Mutating a nanobody against a DGC domain-containing protein

The target is a DGC domain-containing protein from Thermodesulfitimonas autotrophica.

Target sequence: MEKQDGHRVAIFTCAGGSNTGQTANAAGVKLAQAGLGYLACLAGVGAGAENTLKKLAQAQKVVVIDGCPVACAKGMLEKAGVKVDCHVEVMALGVKKDLGVLVPDPAAVARVCEAVKEEMERRGSKAE

Starting nanobody, numbered sequentially along the chain: EVQLVESGGGLVQAGGSLRLSCVASGITLGNGFGAWYRQPPGNERDWVATILGRRTFYADSVKGRFTVSRDNAKNTLYLQMNSLEPEDTATYYCWDRNANIWGQGTLVTVSS

The predicted pose of the binder on its target:
């Protein structure tokens, strides 16, 4: 889709050690490559990395994809004082957690990407 | 009612200084995400500076000349603008990202 400087979108993903965390990350990568926003560094937020925070300082919208209900990525942004505009949880879309399989299912990744796009359209009607 | 009100704009000669204020009502600025943007005549709105918690960030064009700050006791966001140049001429807006509320803007005109 389109990318706009005045509506810069930061995409954060869970980096958990499960298929659902890896699915969240794979979806974030696909969405960034498709032009929805840029893939932001969640670890940089936690570490206080200057370049990460400077880029976040210019973001108009913040998208977070978490793998599970713990919602660690969302929690990290909130702790940093940053409201999350679009939050999608992989397991809430019916993706079953499987600690023995890390490579995400392409169909699950596609489902997460569509859910993010739908949520962004609901919240981001191009109005303030 | 929730609003942000900017003030402190005006006409200033190049090399001069201005301090802009943005008073919030109906929300508390707190440790949140406050920002200044500017819209030069006939152009798009550009990012100027952000205060996020206690950290501050600046567009390259204003770094070293502008300082953003927040006074939580007065629920006010500030932009100190020093060494002003004609290209700084714009309507300046404050923005609270978490509430997604913009001010009405204050005009700054920098003459040669």
């Amino acid at each position: 889709m389109e990318k706009q400087d005045g509506h810069r979108v930061a995409i954060f993903t869970c980096a958990g050690g499960s298929n659902t965390g890896q699915t969240a990350n794979a979806a974030g990568v696909k969405l960034a490559q498709a032009g929805l926003g840029y893939l932001a560094c969640l670890a940089g937020v936690g570490a206080g990395a200057e370049n990460t925070l400077k880029k976040l300082a210019q973001a108009q919208k913040v998208v977070v994809i978490d793998g599970c209900p713990v919602a660690c990525a969302k929690g990290m942004l909130e702790k940093a004082g940053v409201k999350v505009d679009c939050h999608v949880e992989v397991m809430a879309l019916g993706v079953k957690k499987d600690l023995g399989v890390l490579v995400p299912d392409p169909a699950a990744v596609a489902r997460v990407c569509e859910a993010v796009k739908e949520e962004m359209e609901r919240r981001g009607s191009k109005a303030e | 009612e929730v609003q942000l009100v900017e003030s402190g704009g005006g006409l200033v000669q190049a090399g001069g200084s201005l301090r802009l204020s943005c008073v919030a009502s109906g929300i508390t600025l707190g440790n949140g995400f406050g920002a200044w943007y500017r819209q030069p005549p006939g152009n798009e709105r550009d990012w100027v500076a952000t205060i996020l918690g206690r950290r501050t960030f600046y567009a390259d064009s204003v770094k070293g000349r502008f300082t953003v700050s927040r006074d939580n006791a007065k629920n006010t966001l500030y932009l100190q603008m020093n060494s002003l140049e004609p290209e700084d001429t714009a309507t300046y807006y404050c923005w609270d990202r978490n509430a997604n509320i913009w001010g009405q803007g204050t005009l700054v005109t920098v003459s040669s």

All structures and binding outcomes here are computed predictions, and none comes from an experiment.

Trial 1 makes the mutation Y58F in the binder's CDR2, and the variant is predicted to bind about as well as the starting design. Tyrosine and phenylalanine both just graze target K54, so the hydroxyl that distinguishes them appears to contribute little. The starting design remains the running best.

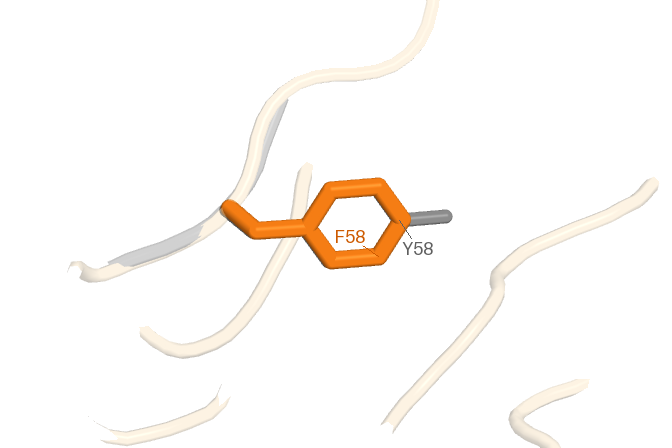
Y58F is shown with the old side chain in gray and the new one in orange; target residues, blue in these close-ups, are too distant to appear here. The close-ups each come from a single predicted structure, whose polar contacts are dashed; the discussion ignores those that don't recur across predictions.

Trial 2 introduces G34L in CDR1, which likely wins on binding against the running best. Neither residue keeps up a contact with the target. Nearby, binder F33 now rests against target V82, while binder Y37 loses its hydrogen bond to target Q60. The benefit may be indirect, with leucine supporting the base of the loop better than a flexible glycine. G34L is carried forward.

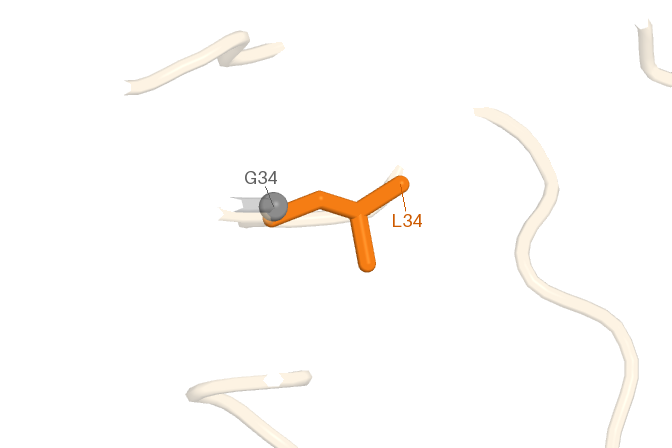
G34L is shown with no target residue near enough to draw.

In trial 3, R97G in CDR3, predicted binding deteriorates relative to the running best. The arginine lies against target V62, hydrogen bonds to the backbone of target K83 and forms a salt bridge with target D85. Glycine does none of this, and new packing by binder Y37, L52 and N98 apparently cannot compensate. R97 stays.

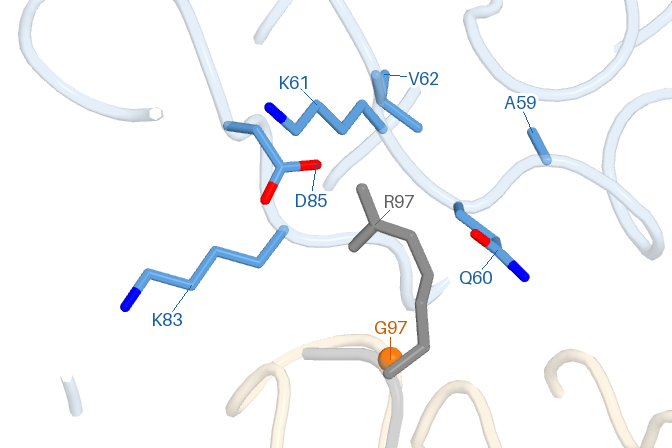
R97G is shown with target A59, Q60, K61, V62, K83 and D85.

After trial 4, which pairs L52V in CDR2 with N100S in CDR3, the binder is expected to show a large loss in affinity. L52 sits against target V82, whereas the shorter valine only brushes target A80. N100 has a marginal contact with target A127, which serine lacks. Lost hydrophobic reach at position 52 is the more plausible cause, although the pair does not separate the two effects. Neither mutation is kept.

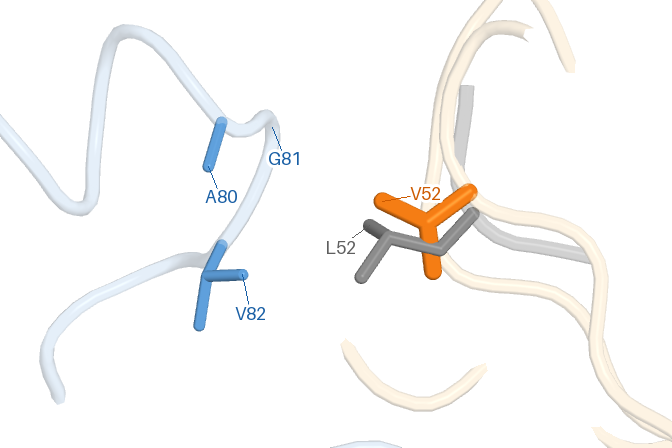
L52V is shown with target A80, G81 and V82.

Trial 5, N100D alone, is predicted to preserve the affinity of the running best. The faint contact with target A127 disappears, as it does with serine, at no evident cost. This strengthens the suspicion that L52V is responsible in trial 4. The running best keeps N100.

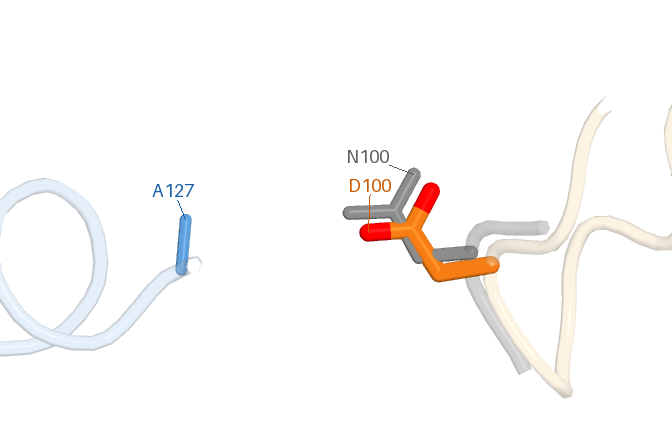
N100D is shown with target A127.

The R55K variant of trial 6 is no different from the running best in predicted binding. In CDR2, R55 hydrogen bonds to the backbone of target G48 and lies along target L53. Lysine keeps the L53 contact and exchanges the hydrogen bond for a salt bridge with target E50. Either long, positive side chain seems to find a polar partner here, and R55 is retained.

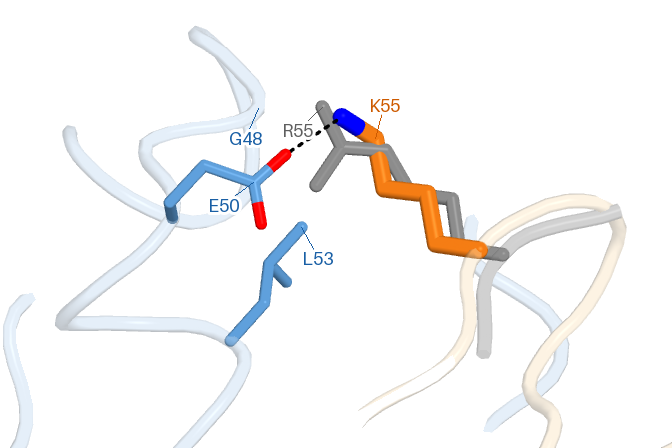
R55K is shown with target G48, E50 and L53.

Trial 7 combines G32S and F33P in CDR1 and likely wins on binding against the running best. Serine lightly touches target G81, where glycine has no lasting contact. Proline gives up the phenylalanine's packing with target L56, A57 and V82 and settles against G81. Binder L52 now meets target L53 and L56, while binder R55 leaves L53.

Removing the large ring may let CDR2 approach the target helix, and both mutations should make CDR1 less flexible. Neither can be credited alone, and both are carried forward.

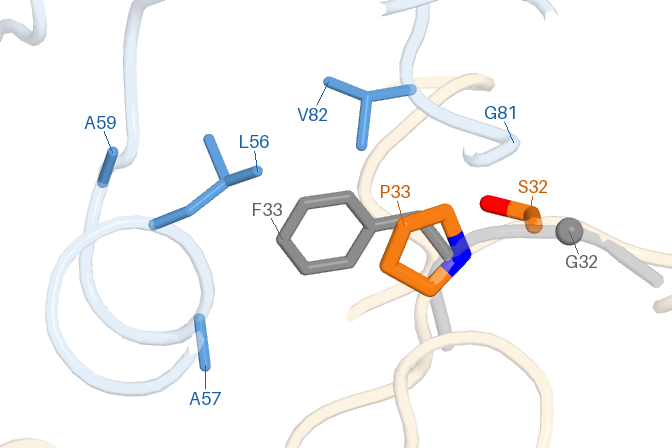
G32S and F33P are shown with target L56, A57, A59, G81 and V82.

In trial 8, T50L with F57Y in CDR2, predicted binding deteriorates. Leucine contacts target K54 and A57 but cannot make the threonine's hydrogen bond to the A57 backbone. Tyrosine adds a hydrogen bond to target E50, yet loses the phenylalanine's contacts with target L53 and A57. Binder L52 also shifts from target L53 and L56 to A57, and binder P33 leaves target G81. The extra bulk may push the binder out of its close fit against the helix. Both mutations are dropped.

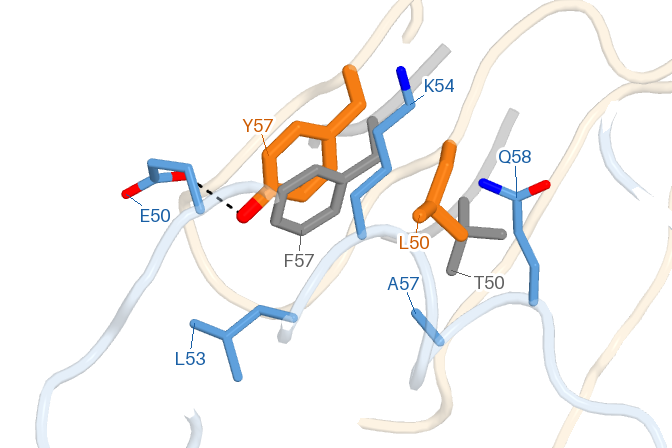
T50L and F57Y are shown with target E50, L53, K54, A57 and Q58.

After trial 9, P33Y with L34N, the binder is expected to lose much of its affinity. The model cannot place this variant reliably, so there are no new contacts to read. Tyrosine replaces the compact proline that meets target G81, and asparagine puts a polar group where leucine may support the loop. Either could disturb CDR1, and the running best keeps P33 and L34.

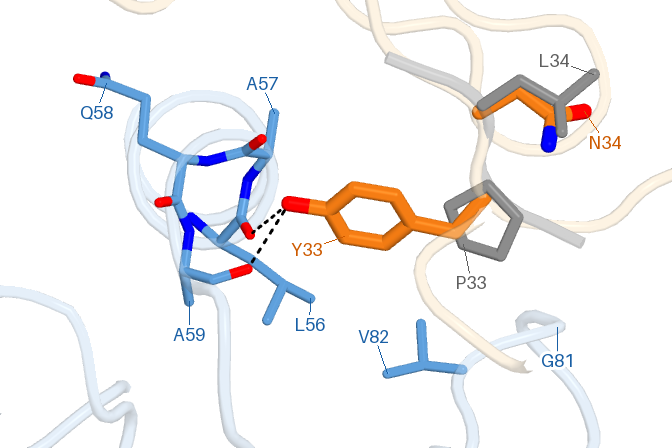
P33Y and L34N are shown with target L56, A57, Q58, A59, G81 and V82.

Trial 10, F57L with R97M, is predicted to preserve affinity. Leucine holds on to target L53 and K54 but no longer reaches E50 or A57. Methionine loses the arginine's bonds to target K83 and D85 and only skims nearby residues, including V62 and V82. Elsewhere, binder K63 gains a salt bridge with target E50, and binder T50 loses its hydrogen bond to target A57.

The D85 salt bridge is thus dispensable in this combination. Methionine may be an adequate substitute, or a gain at position 57 may hide a loss at 97. The running best is unchanged.

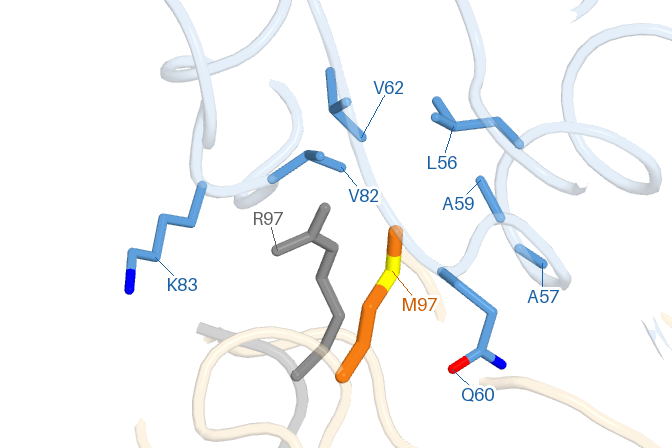
R97M is shown with target L56, A57, A59, Q60, V62, V82 and K83.

The variant of trial 11, carrying S32A and R97F, is predicted to be a much weaker binder than the running best. Alanine grazes target G81 just as serine does. Phenylalanine presses against target Q60, K61, V62 and V82 but loses the bonds to K83 and D85. Binder W47, L52 and F57 also lose some of their packing on the target helix. A rigid ring may lever the interface apart where a flexible chain adapts, though a cost from S32A cannot be excluded. Neither mutation is adopted.

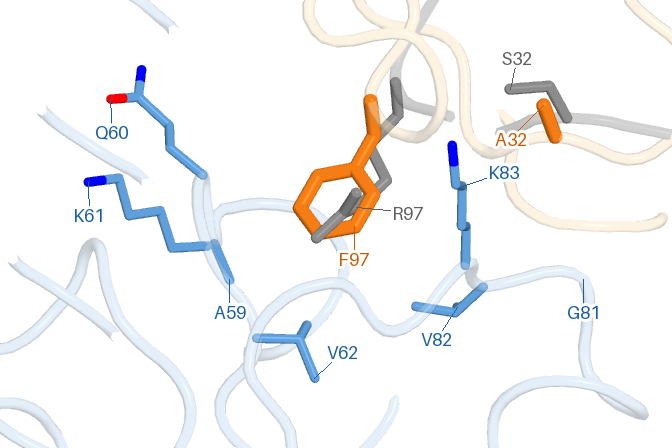
S32A and R97F are shown with target A59, Q60, K61, V62, G81, V82 and K83.

Trial 12 places G53R in CDR2 and likely ties with the running best on binding. The arginine reaches target A80, which glycine does not, and binder W47 picks up target A57. However, binder L52 comes away from target L53 and L56, so the gains and losses may cancel. G53 stays.

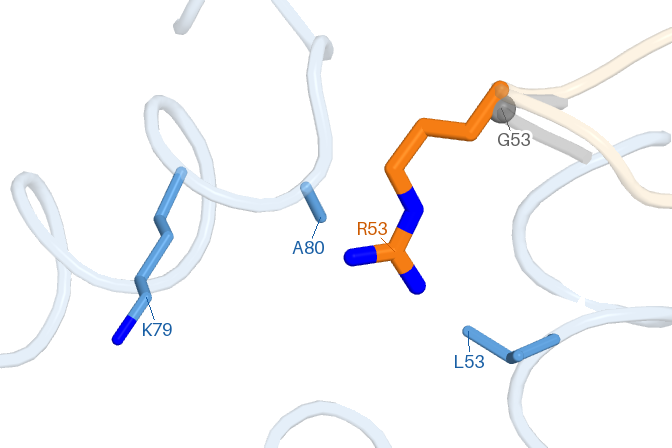
G53R is shown with target L53, K79 and A80.

In trial 13, T50S with F57L, predicted binding improves over the running best. Serine loses the threonine's hydrogen bond to target A57 and is only just in contact with that residue. Leucine again covers target L53 and K54 while releasing E50 and A57. Binder P33 gains target V82, binder R55 returns to target L53, and binder K63 forms a salt bridge with target E50.

The last two changes also accompany F57L in trial 10, which suggests that they follow from removing the ring. Smaller side chains may seat better on this helix, the converse of trial 8, but neither mutation is tested alone. Both are carried forward.

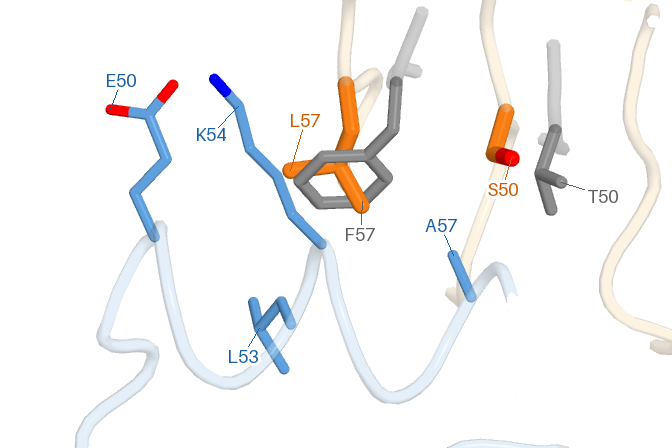
T50S and F57L are shown with target E50, L53, K54 and A57.

After trial 14, S50D with R55L, a large loss in affinity is expected, and the model finds no dependable binding arrangement. Aspartate would put a charge beside the nonpolar side chain of target A57. Leucine could make neither the arginine's hydrogen bond to target G48 nor the salt bridge that lysine makes with target E50. Either change could account for the result, and both are discarded.

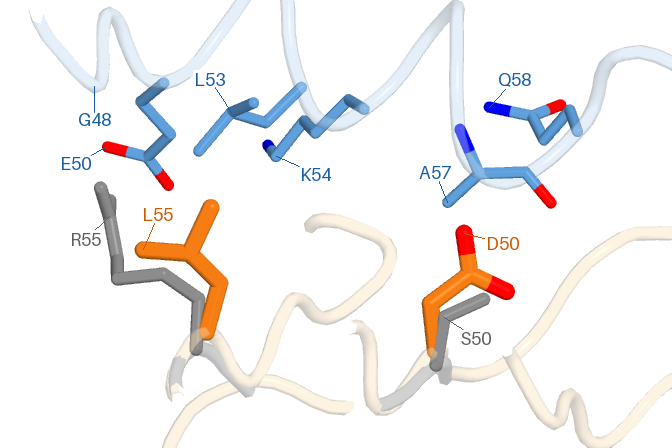
S50D and R55L are laid onto the earlier design's pose, with target G48, E50, L53, K54, A57 and Q58.

Trial 15, N98P in CDR3, is predicted to reduce affinity sharply, leaving the binder's placement uncertain. N98 hydrogen bonds to the backbone of target G81 and K83 and also rests against K83. Proline has no hydrogen bond donor and restricts the shape of the loop, so it probably cannot pair with this exposed stretch of backbone. N98 is retained.

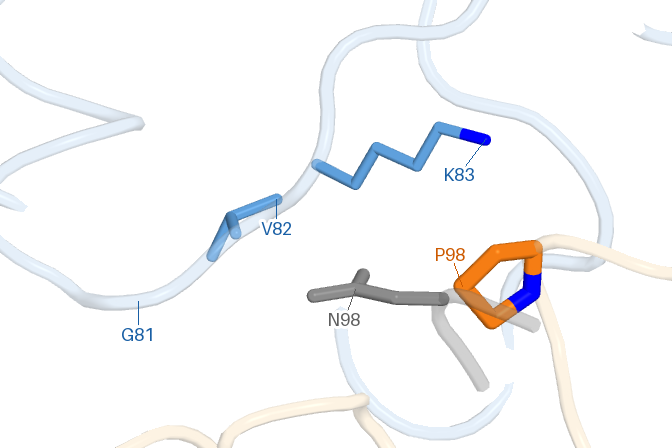
N98P is shown with target G81, V82 and K83.

The variant of trial 16, P33K with N98K, is predicted to bind far more weakly than the running best. No trustworthy complex emerges. The mutations replace the proline against target G81 and V82 and the asparagine bonded to the same loop. Two long, positive side chains may crowd this site and repel target K83, although their separate effects are unknown. Neither is kept.

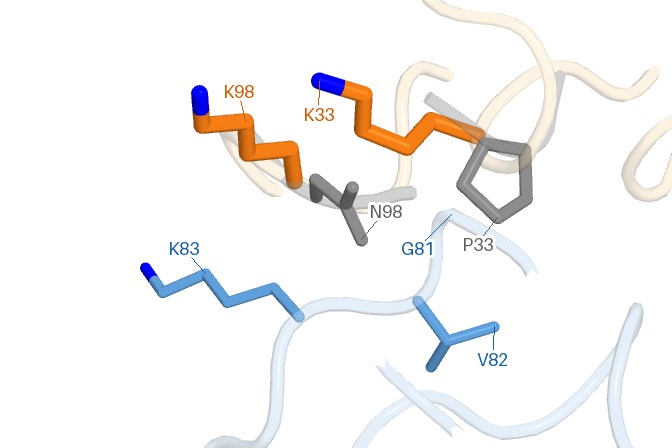
P33K and N98K are laid onto the earlier design's pose, with target G81, V82 and K83.

Trial 17, P33E alone, likely loses on binding against the running best. Glutamate keeps the contact with target V82 and adds a hydrogen bond to the K83 backbone, but leaves G81. Binder N98 loses its hydrogen bond to target G81, binder R55 loses its bond to target G48, and binder R97 switches a backbone bond from target A59 to Q60. The new bond seems a poor exchange for the fit that proline allows, and P33 stays.

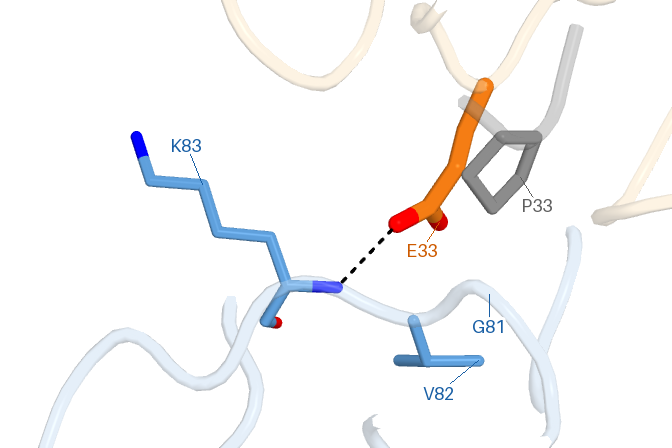
P33E is shown with target G81, V82 and K83.

In trial 18, R55V with N98V, predicted binding deteriorates severely, and the model cannot settle on a docked position. Valine's side chain cannot reproduce the hydrogen bonds from R55 to target G48 or from N98 to target G81 and K83. Losing polar anchors in both CDR2 and CDR3 is a plausible cause, but the share of each is unresolved. The running best stands.

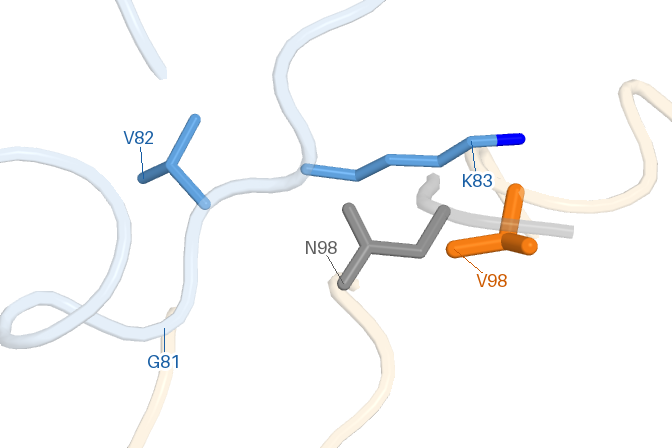
N98V is shown with target G81, V82 and K83.

After trial 19, N98E, the binder is expected to show a loss in affinity relative to the running best. Glutamate keeps the packing and backbone hydrogen bond at target K83 but loses the bond to G81. Binder P33 also slips off target G81 and V82, and binder R55 lets go of target G48. Asparagine's short amide, which can both donate and accept hydrogen bonds, appears to match this loop better than a longer carboxylate. N98 is retained.

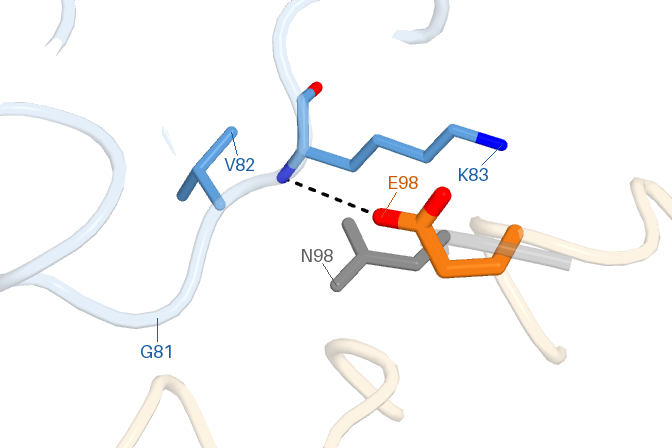
N98E is shown with target G81, V82 and K83.

The best design overall is the one from trial 13, which carries G32S, F33P, G34L, T50S and F57L. It is predicted to bind far better than the starting nanobody, and its interface is modelled with confidence.

Final sequence: EVQLVESGGGLVQAGGSLRLSCVASGITLGNSPLAWYRQPPGNERDWVASILGRRTLYADSVKGRFTVSRDNAKNTLYLQMNSLEPEDTATYYCWDRNANIWGQGTLVTVSS

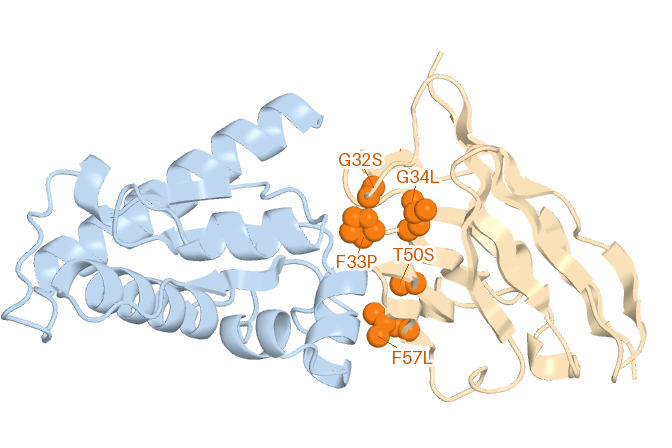
The final complex is shown with the target in pale blue, the binder in pale orange and the side chains that differ from the start as orange spheres.

The predictions favor a binder that fits closely against two parts of this target. At the loop from target G81 to D85, they favor asparagine at binder position 98 to bond with the backbone, and a compact proline at 33 against G81 and V82, supported by serine at 32 and leucine at 34. Position 97 suits a long, flexible side chain. Arginine reaches the backbone of target A59 and K83 and the charge of D85, while methionine is tolerated alongside F57L.

On the helix from target E50 to Q58, the predictions favor leucines at binder positions 52 and 57 to cover L53, K54 and L56, a small residue at 50, and arginine or lysine at 55. The binder's framework completes the interface, with W47 against target K54 and Q58, and salt bridges from D60 to target K54 and from K63 to target E50. Binder W95 in CDR3 rests against target Q60. These four positions are never mutated, so their importance is inferred from contacts alone.

The predictions argue against proline or glutamate at binder position 98, glutamate at 33 and glycine at 97. With less certainty, because the mutations come in pairs, they also argue against a shorter side chain at 52, bulk or charge at 50, a nonpolar residue at 55 and an aromatic ring at 97.